# An antibody Fv against a DUF5659 domain-containing protein

Target, a DUF5659 domain-containing protein from Clostridium: MERSNEIFENFSKKLYGFLVMKGIRYDRKYKHNQTGKWCWVYTMTDELSAALKEWQSNNPSVDKKNQL

Starting heavy and light chains, each numbered sequentially: VH: QVQLQESGPGLVKPSQTLSLTCTVSGGSISDRSYFWSWIRQPPGKGLEWIGVIASRGGTLYSPSLKSRVSISWDTSKNQFSLKLSSVTPADTAVYYCAREDVPGRRYNFEYWGQGTMVTVSS VL: QSALTQPPSVSGTPGQSVTISCAGANNDIDDDAPVSWYQQLPGTAPKLMIYKNSKRPSGIPDRFSGSKSGNTASLTISGLQAEDEADYYCASIGIDDSWVFGTGTKLTVL

In silico complex, binder last:
Amino acid sequence: MERSNEIFENFSKKLYGFLVMKGIRYDRKYKHNQTGKWCWVYTMTDELSAALKEWQSNNPSVDKKNQL
Amino acid sequence: QVQLQESGPGLVKPSQTLSLTCTVSGGSISDRSYFWSWIRQPPGKGLEWIGVIASRGGTLYSPSLKSRVSISWDTSKNQFSLKLSSVTPADTAVYYCAREDVPGRRYNFEYWGQGTMVTVSS
Amino acid sequence: QSALTQPPSVSGTPGQSVTISCAGANNDIDDDAPVSWYQQLPGTAPKLMIYKNSKRPSGIPDRFSGSKSGNTASLTISGLQAEDEADYYCASIGIDDSWVFGTGTKLTVL
């Protein structure tokens, strides 16, 4: 699979807000069938990867299990 | 090559539930790169998006229909299904299933089923 | 819910060019979202002609071209042929992340 087809699924509203501040747009969103929470679907780019590392360093207690 | 095929009853009575199934071949419906949509077209009228099923079985529905629509899937059969409750003659349309391409904000439906006509009549 | 506005009909003669417009009518359309275009021949499913405003899928002739400027997208068909007679729809994503289709344009080849 080419890197341009890799996706990242974000279930965190706080991370969504951070990515909006960084100017990183999601591709699509949907509701999780059991919890009703939003999932924002992104294409994994170098820009997103860098933003996620920054998020992680500033928020070490954030549960990364919601990342795919 | 991915192919989609709609199936289900062509005639439904008012107040009943319209139920359709889309069978996908040549690709997996659980591929996270794709969403799987239902789209309809009343006779002589335009296209109307109904909703989508996506990764992990999550969904998004058209606001105008969401109180009456449910989309589900059976990944073991590589199928996804539409249920539309409390139908009226206004729900008479050709119903299409289609694959939505997600990454890179490509926003398109390249693969469609042939469509199946559903008539709602007393 | 808003639709993308298209002219109800356009016409042209064989060999000429026609352009079909597609415009958002209010705030419900994400004006940064890419536009796709579909051809629908009578009795058939829509066929993808253009995506990401201007890209052609494999197998689509280059006489089909698309563009977007501001809130208006355009499909141009050059070298018009009789088999181009069809309905044409644009589509994009609204601000609520729902798909929005255009109102449709009937192209007649005279």

All structures and shifts in binding described here were computed, not measured.

## Heavy CDR3 beside target D27 and R28

The first variant carried heavy Y107I. The tyrosine had lain against target D27 and R28 and hydrogen-bonded to the D27 backbone. The model suggested that the change left affinity higher than before. Isoleucine kept only the R28 contact, so a compact hydrophobic group beside that arginine apparently mattered more than the hydrogen bond. This variant became the reference, the best design so far, on which further changes were made and judged; only improvements were carried forward.

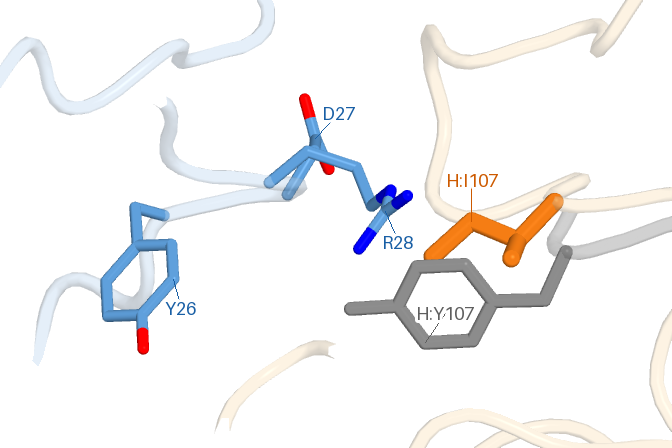
Heavy Y107I near target Y26, D27 and R28, with the old side chain gray, the new one orange and target residues blue. The close-ups each come from a single predicted structure, whose polar contacts are dashed; the text counts only contacts that most of the models share.

## Heavy CDR2 and light CDR3 along the target's R28 strand

Heavy G58L replaced a glycine that only grazed target Y30, K31 and N33. The predicted outcome was a greatly destabilized complex. No reliable binding arrangement emerged, perhaps because leucine was too bulky and greasy for this largely polar spot.

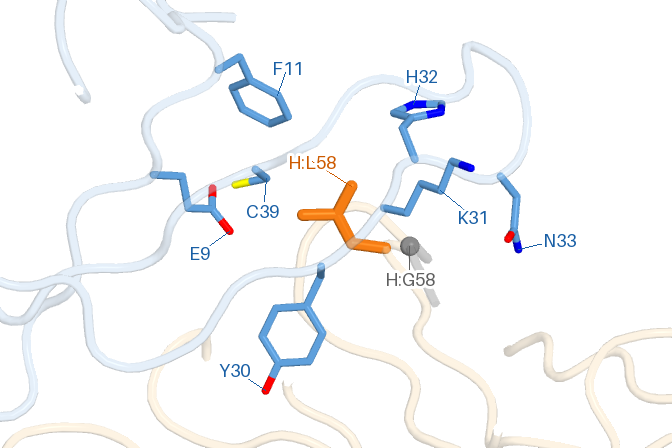
Heavy G58L near target Y30, K31, H32 and N33.

Light D97S altered an aspartate that lay against target R28 and K29, hydrogen-bonded with both and formed a salt bridge with R28. The change was predicted to weaken affinity severely. The Fv could no longer be placed with confidence, suggesting that this basic stretch needed a carboxylate, which neutral serine could not supply.

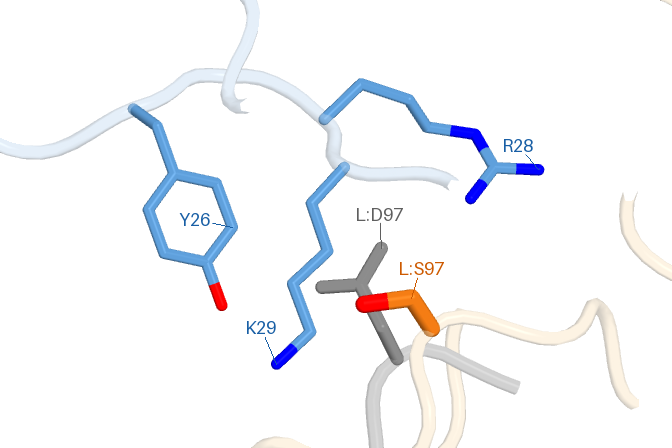
Light D97S near target Y26, R28 and K29.

Heavy G58E returned to the glycine skirting target Y30, K31 and N33. Modelled affinity ended far lower than before, and the binding geometry became uncertain. Since glutamate is polar, greasiness alone could not explain both results here; both side chains may have reached too far.

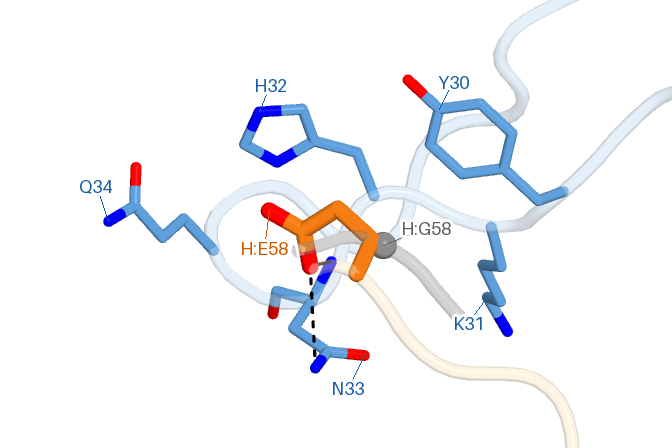
Heavy G58E near target Y30 through Q34.

Heavy T59S trimmed a residue whose backbone hydrogen-bonded to that of target K31. The computed stability of the complex was essentially unchanged, and threonine stayed. Serine preserved the bond, as expected for an interaction between main chains.

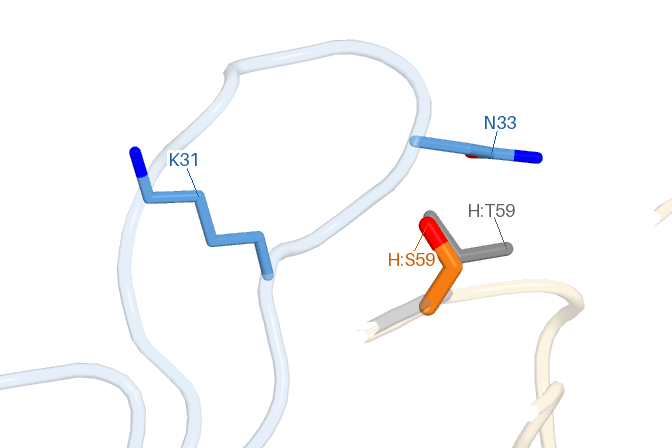
Heavy T59S near target K31 and N33.

## Heavy-chain contacts with target N5, R28 and N33

Heavy R106N replaced an arginine hydrogen-bonded to target N5. The prediction left affinity about as it was, and arginine was retained. Asparagine made no lasting contact, so the bond to this loop residue probably contributed little.

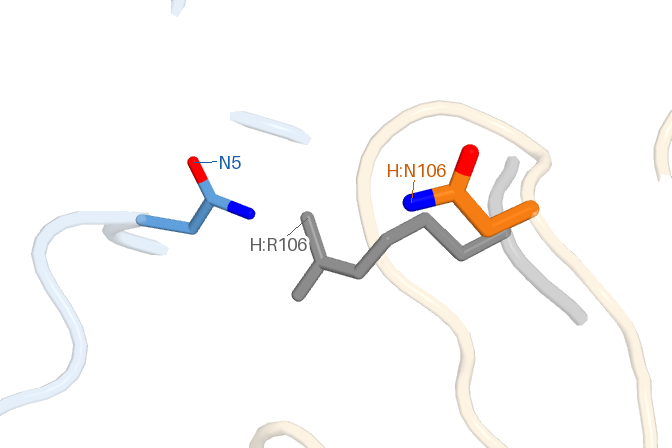
Heavy R106N near target N5.

Heavy E100L replaced a glutamate that rested against target R28 and formed a salt bridge with it. The model put affinity far below that of the reference and found no dependable pose. Leucine probably left the arginine's charge poorly compensated amid the surrounding antibody side chains.

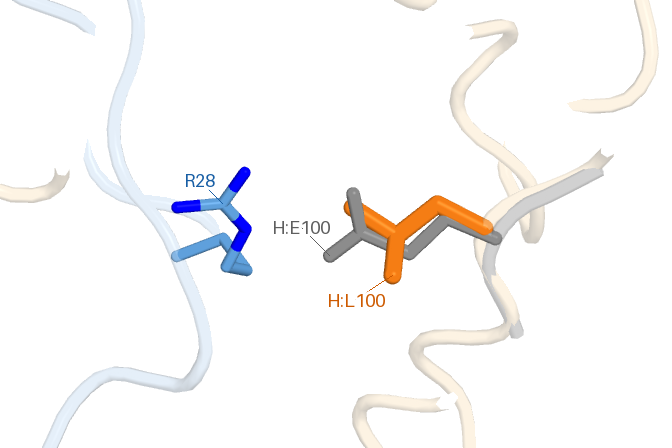
Heavy E100L, overlaid on the reference pose, near target R28.

One variant combined heavy S33R and G58D. The serine, in CDR1, had brushed target N5, and the glycine had skirted Y30, K31 and N33. Together they were predicted to stabilize the complex, giving a new reference. Heavy R33 lay against N5, while heavy D58 met target Y30, H32 and N33 and hydrogen-bonded to the N33 backbone.

Nearby, heavy T59 traded its backbone bond with target K31 for one with N33, and heavy L60 left target W38. Light D97 gained a salt bridge with target K29. Aspartate, shorter than glutamate and more polar than leucine, may have fitted where they had not, but neither change was tested alone, so the credit belonged to the pair.

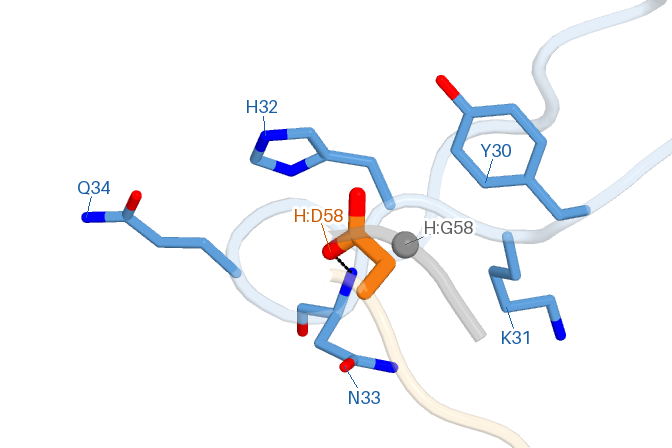
Heavy G58D near target Y30 through Q34.

## The tip and stem of heavy CDR3

Heavy V102N changed a valine resting against target R28. Predicted affinity weakened sharply, and no trustworthy pose remained. Arginine offers a hydrocarbon stem and a flat face as well as a charge, and polar asparagine probably covered these less well than valine.

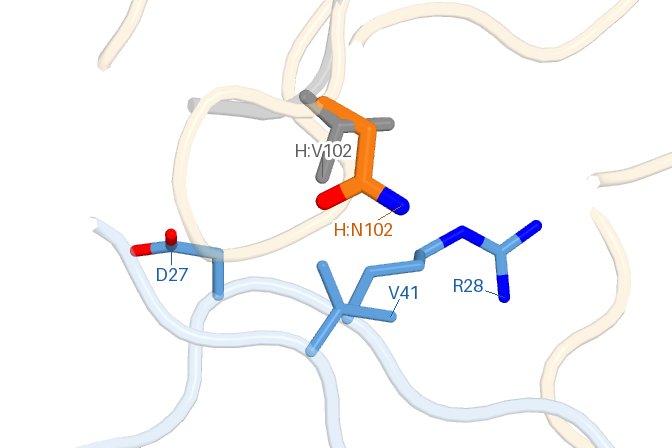
Heavy V102N, overlaid on the reference pose, near target D27, R28 and V41.

Heavy V102N was then paired with heavy P103L, changing both the valine on target R28 and a proline against target N5. The model again indicated much lower affinity, without a settled pose. V102N had done as much alone, so this revealed little about the proline.

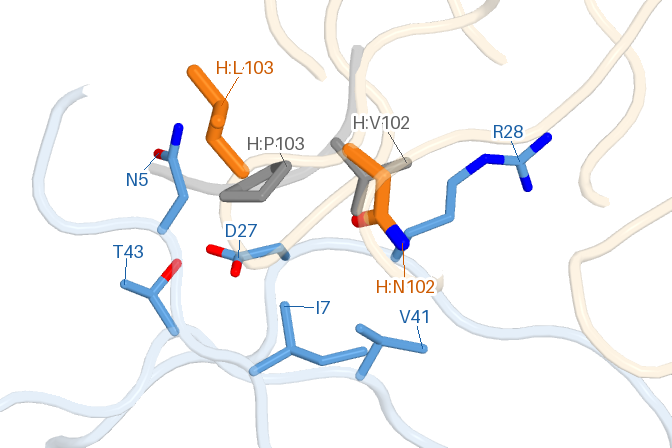
Heavy V102N and P103L, overlaid on the reference pose, near target N5, I7, D27, R28, V41 and T43.

Heavy R106S and N108D replaced the arginine bonded to target N5 and an asparagine with no persistent contact. The computed outcome was a less stable complex. Heavy S106 merely grazed target R3, while heavy D108 formed a salt bridge with it. Light D31 lost a hydrogen bond to target Y26, among other shifts, and the new charge pair apparently did not make up for the losses.

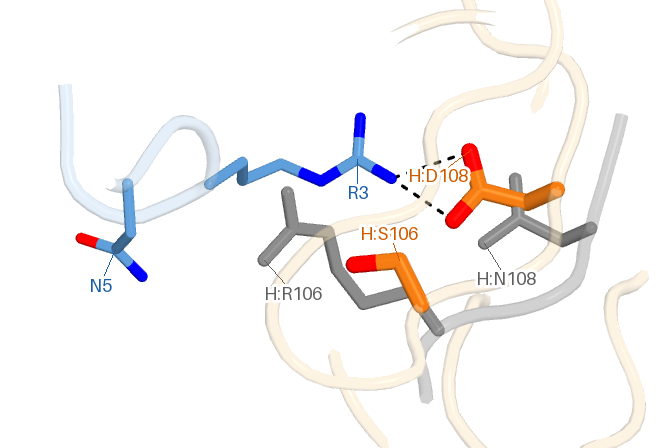
Heavy R106S and N108D near target R3 and N5.

Heavy P103L alone replaced the proline beside target N5. It was predicted to weaken affinity greatly, leaving the pose unresolved. Proline restricts the backbone, and its ring may have held the loop tip in a shape that suited the target.

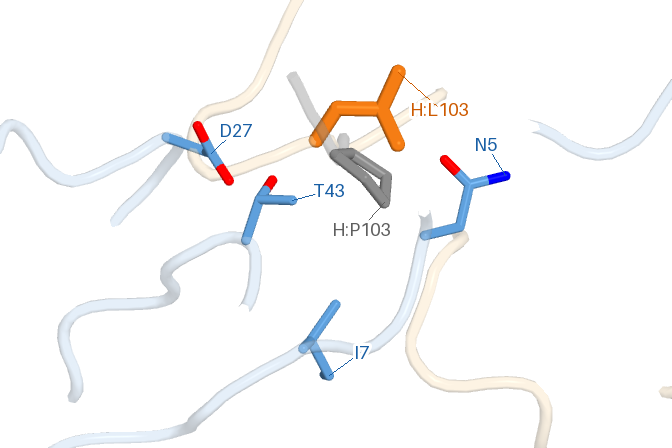
Heavy P103L, overlaid on the reference pose, near target N5, I7, D27 and T43.

Heavy P103L next came with heavy E110D, coupling the change beside target N5 to one at a glutamate with no regular target contact. The model suggested far lower affinity than before and offered no convincing pose. Losing the proline was probably sufficient to explain this.

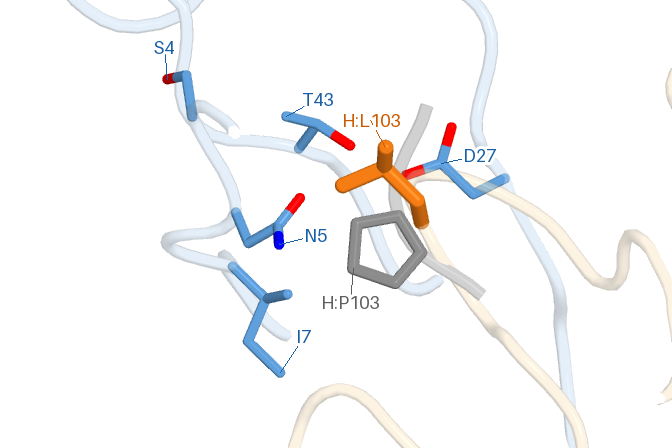
Heavy P103L, overlaid on the reference pose, near target S4, N5, I7, D27 and T43.

Another variant joined heavy P103L and N108D, replacing the proline at target N5 and the noncontacting asparagine. The complex was predicted to be strongly destabilized. This time a pose was obtained, with leucine against target I7 and T43 and aspartate making no stable contact. Leucine could therefore find hydrophobic neighbors, but these seemed no substitute for proline's shape.

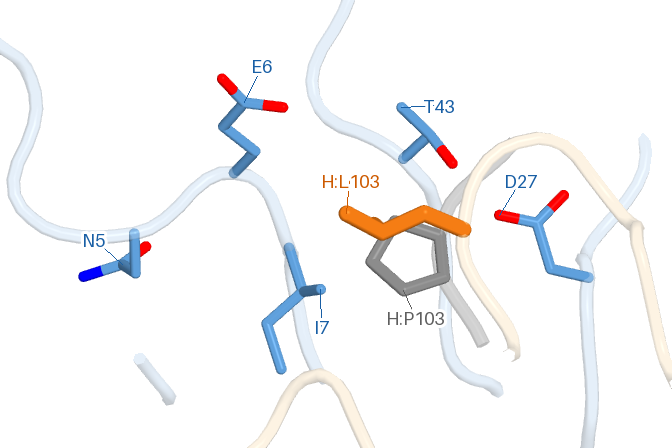
Heavy P103L near target N5, E6, I7, D27 and T43.

Heavy N108D alone put a charge on the asparagine position, which had no sustained target contact. Computed affinity weakened. Aspartate found no partner either, and heavy R106 lost its bond to target N5. That bond had seemed dispensable earlier, so the contacts gave no clear explanation. The change may also have accounted for the decline seen alongside heavy R106S.

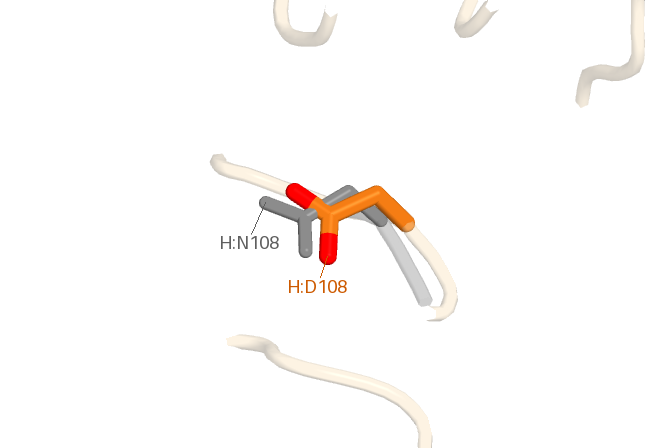
Heavy N108D, with no target residue close enough to be drawn.

Heavy E110D alone shortened the glutamate that made no regular target contact. The model suggested higher affinity than before, and this variant became the reference. Aspartate also stayed clear of the target. Heavy R56 gained contact with target Y30 as heavy S55 lost it, and light-chain contacts with target Y26 and W38 disappeared. These shifts did not explain the gain, though an indirect effect on the loop's base was possible.

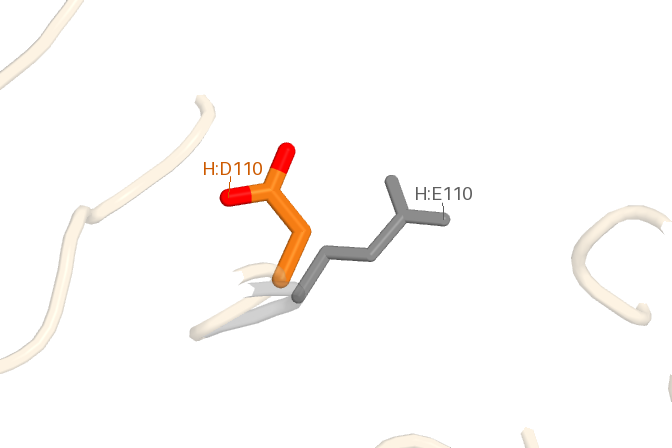
Heavy E110D, with no target residue close enough to be drawn.

## Heavy CDR1 and CDR2 around target Y30 and N33

Heavy T59I replaced a threonine that now hydrogen-bonded to target N33 through both backbone and side chain. The predicted outcome was a destabilized complex. Isoleucine only brushed N33, and heavy D58 lost contact with target K31. Given serine's earlier tolerance, the position seemed to prefer a small residue bearing a hydroxyl.

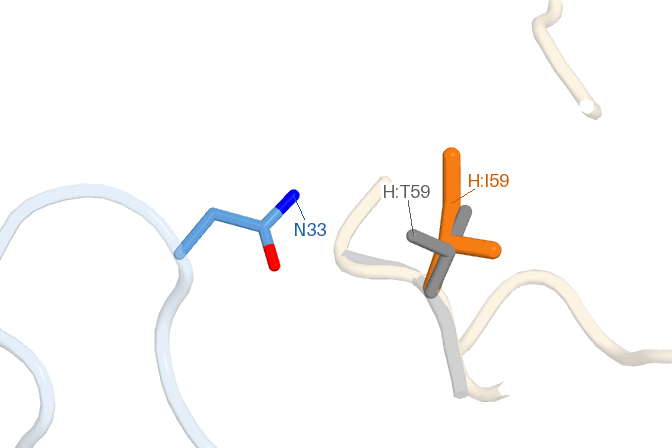
Heavy T59I near target N33.

Heavy F35D replaced an aromatic ring lying against target R28 and Y30. Affinity was predicted to fall steeply, and no credible pose was found. Although aspartate complements arginine in charge, it probably could not replace the broad nonpolar surface spanning both residues.

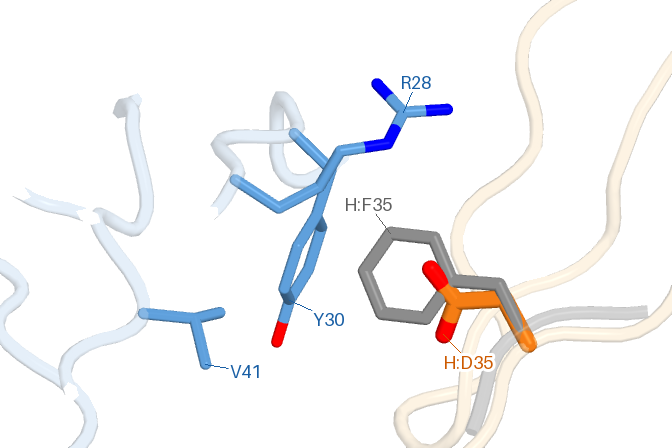
Heavy F35D, overlaid on the reference pose, near target R28, Y30 and V41.

## What the target wants from a binder

The best design carried heavy S33R, G58D, Y107I and E110D. It had a confidently modelled interface and was predicted to bind far better than the start.

Its sequence: VH: QVQLQESGPGLVKPSQTLSLTCTVSGGSISDRRYFWSWIRQPPGKGLEWIGVIASRGDTLYSPSLKSRVSISWDTSKNQFSLKLSSVTPADTAVYYCAREDVPGRRINFDYWGQGTMVTVSS VL: QSALTQPPSVSGTPGQSVTISCAGANNDIDDDAPVSWYQQLPGTAPKLMIYKNSKRPSGIPDRFSGSKSGNTASLTISGLQAEDEADYYCASIGIDDSWVFGTGTKLTVL

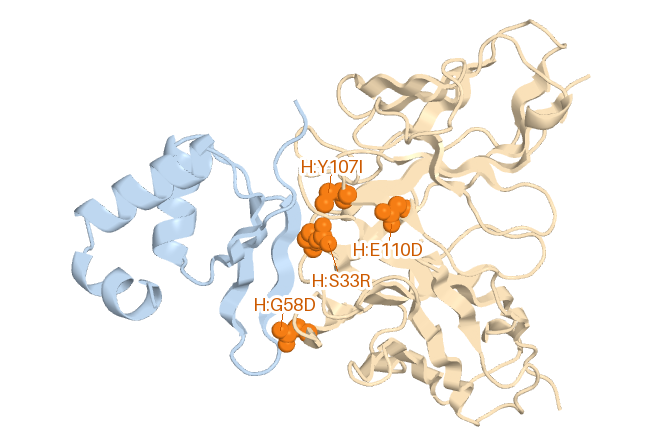
The final complex, with the target pale blue, the binder pale orange and side chains that differ from the start as orange spheres.

The predictions favored surrounding target R28 with two kinds of chemistry: carboxylates at heavy 100 and light 97, the latter also serving target K29, and nonpolar side chains at heavy F35, V102 and I107. Along target Y30 to N33, they favored a short aspartate at heavy 58, tested only with arginine at heavy 33, and a small hydroxyl residue at heavy 59. In heavy CDR3 they preferred proline at 103, asparagine at 108 and aspartate at 110, while 106 tolerated asparagine. Salt bridges from heavy R32 and R56 to target E9 persisted in the final design but were never tested.

The changes to avoid, by these predictions, were removing either carboxylate near target R28, making heavy 35 or 102 polar, placing leucine or glutamate at heavy 58 or isoleucine at heavy 59, and giving up the proline or adding an acid at heavy 108.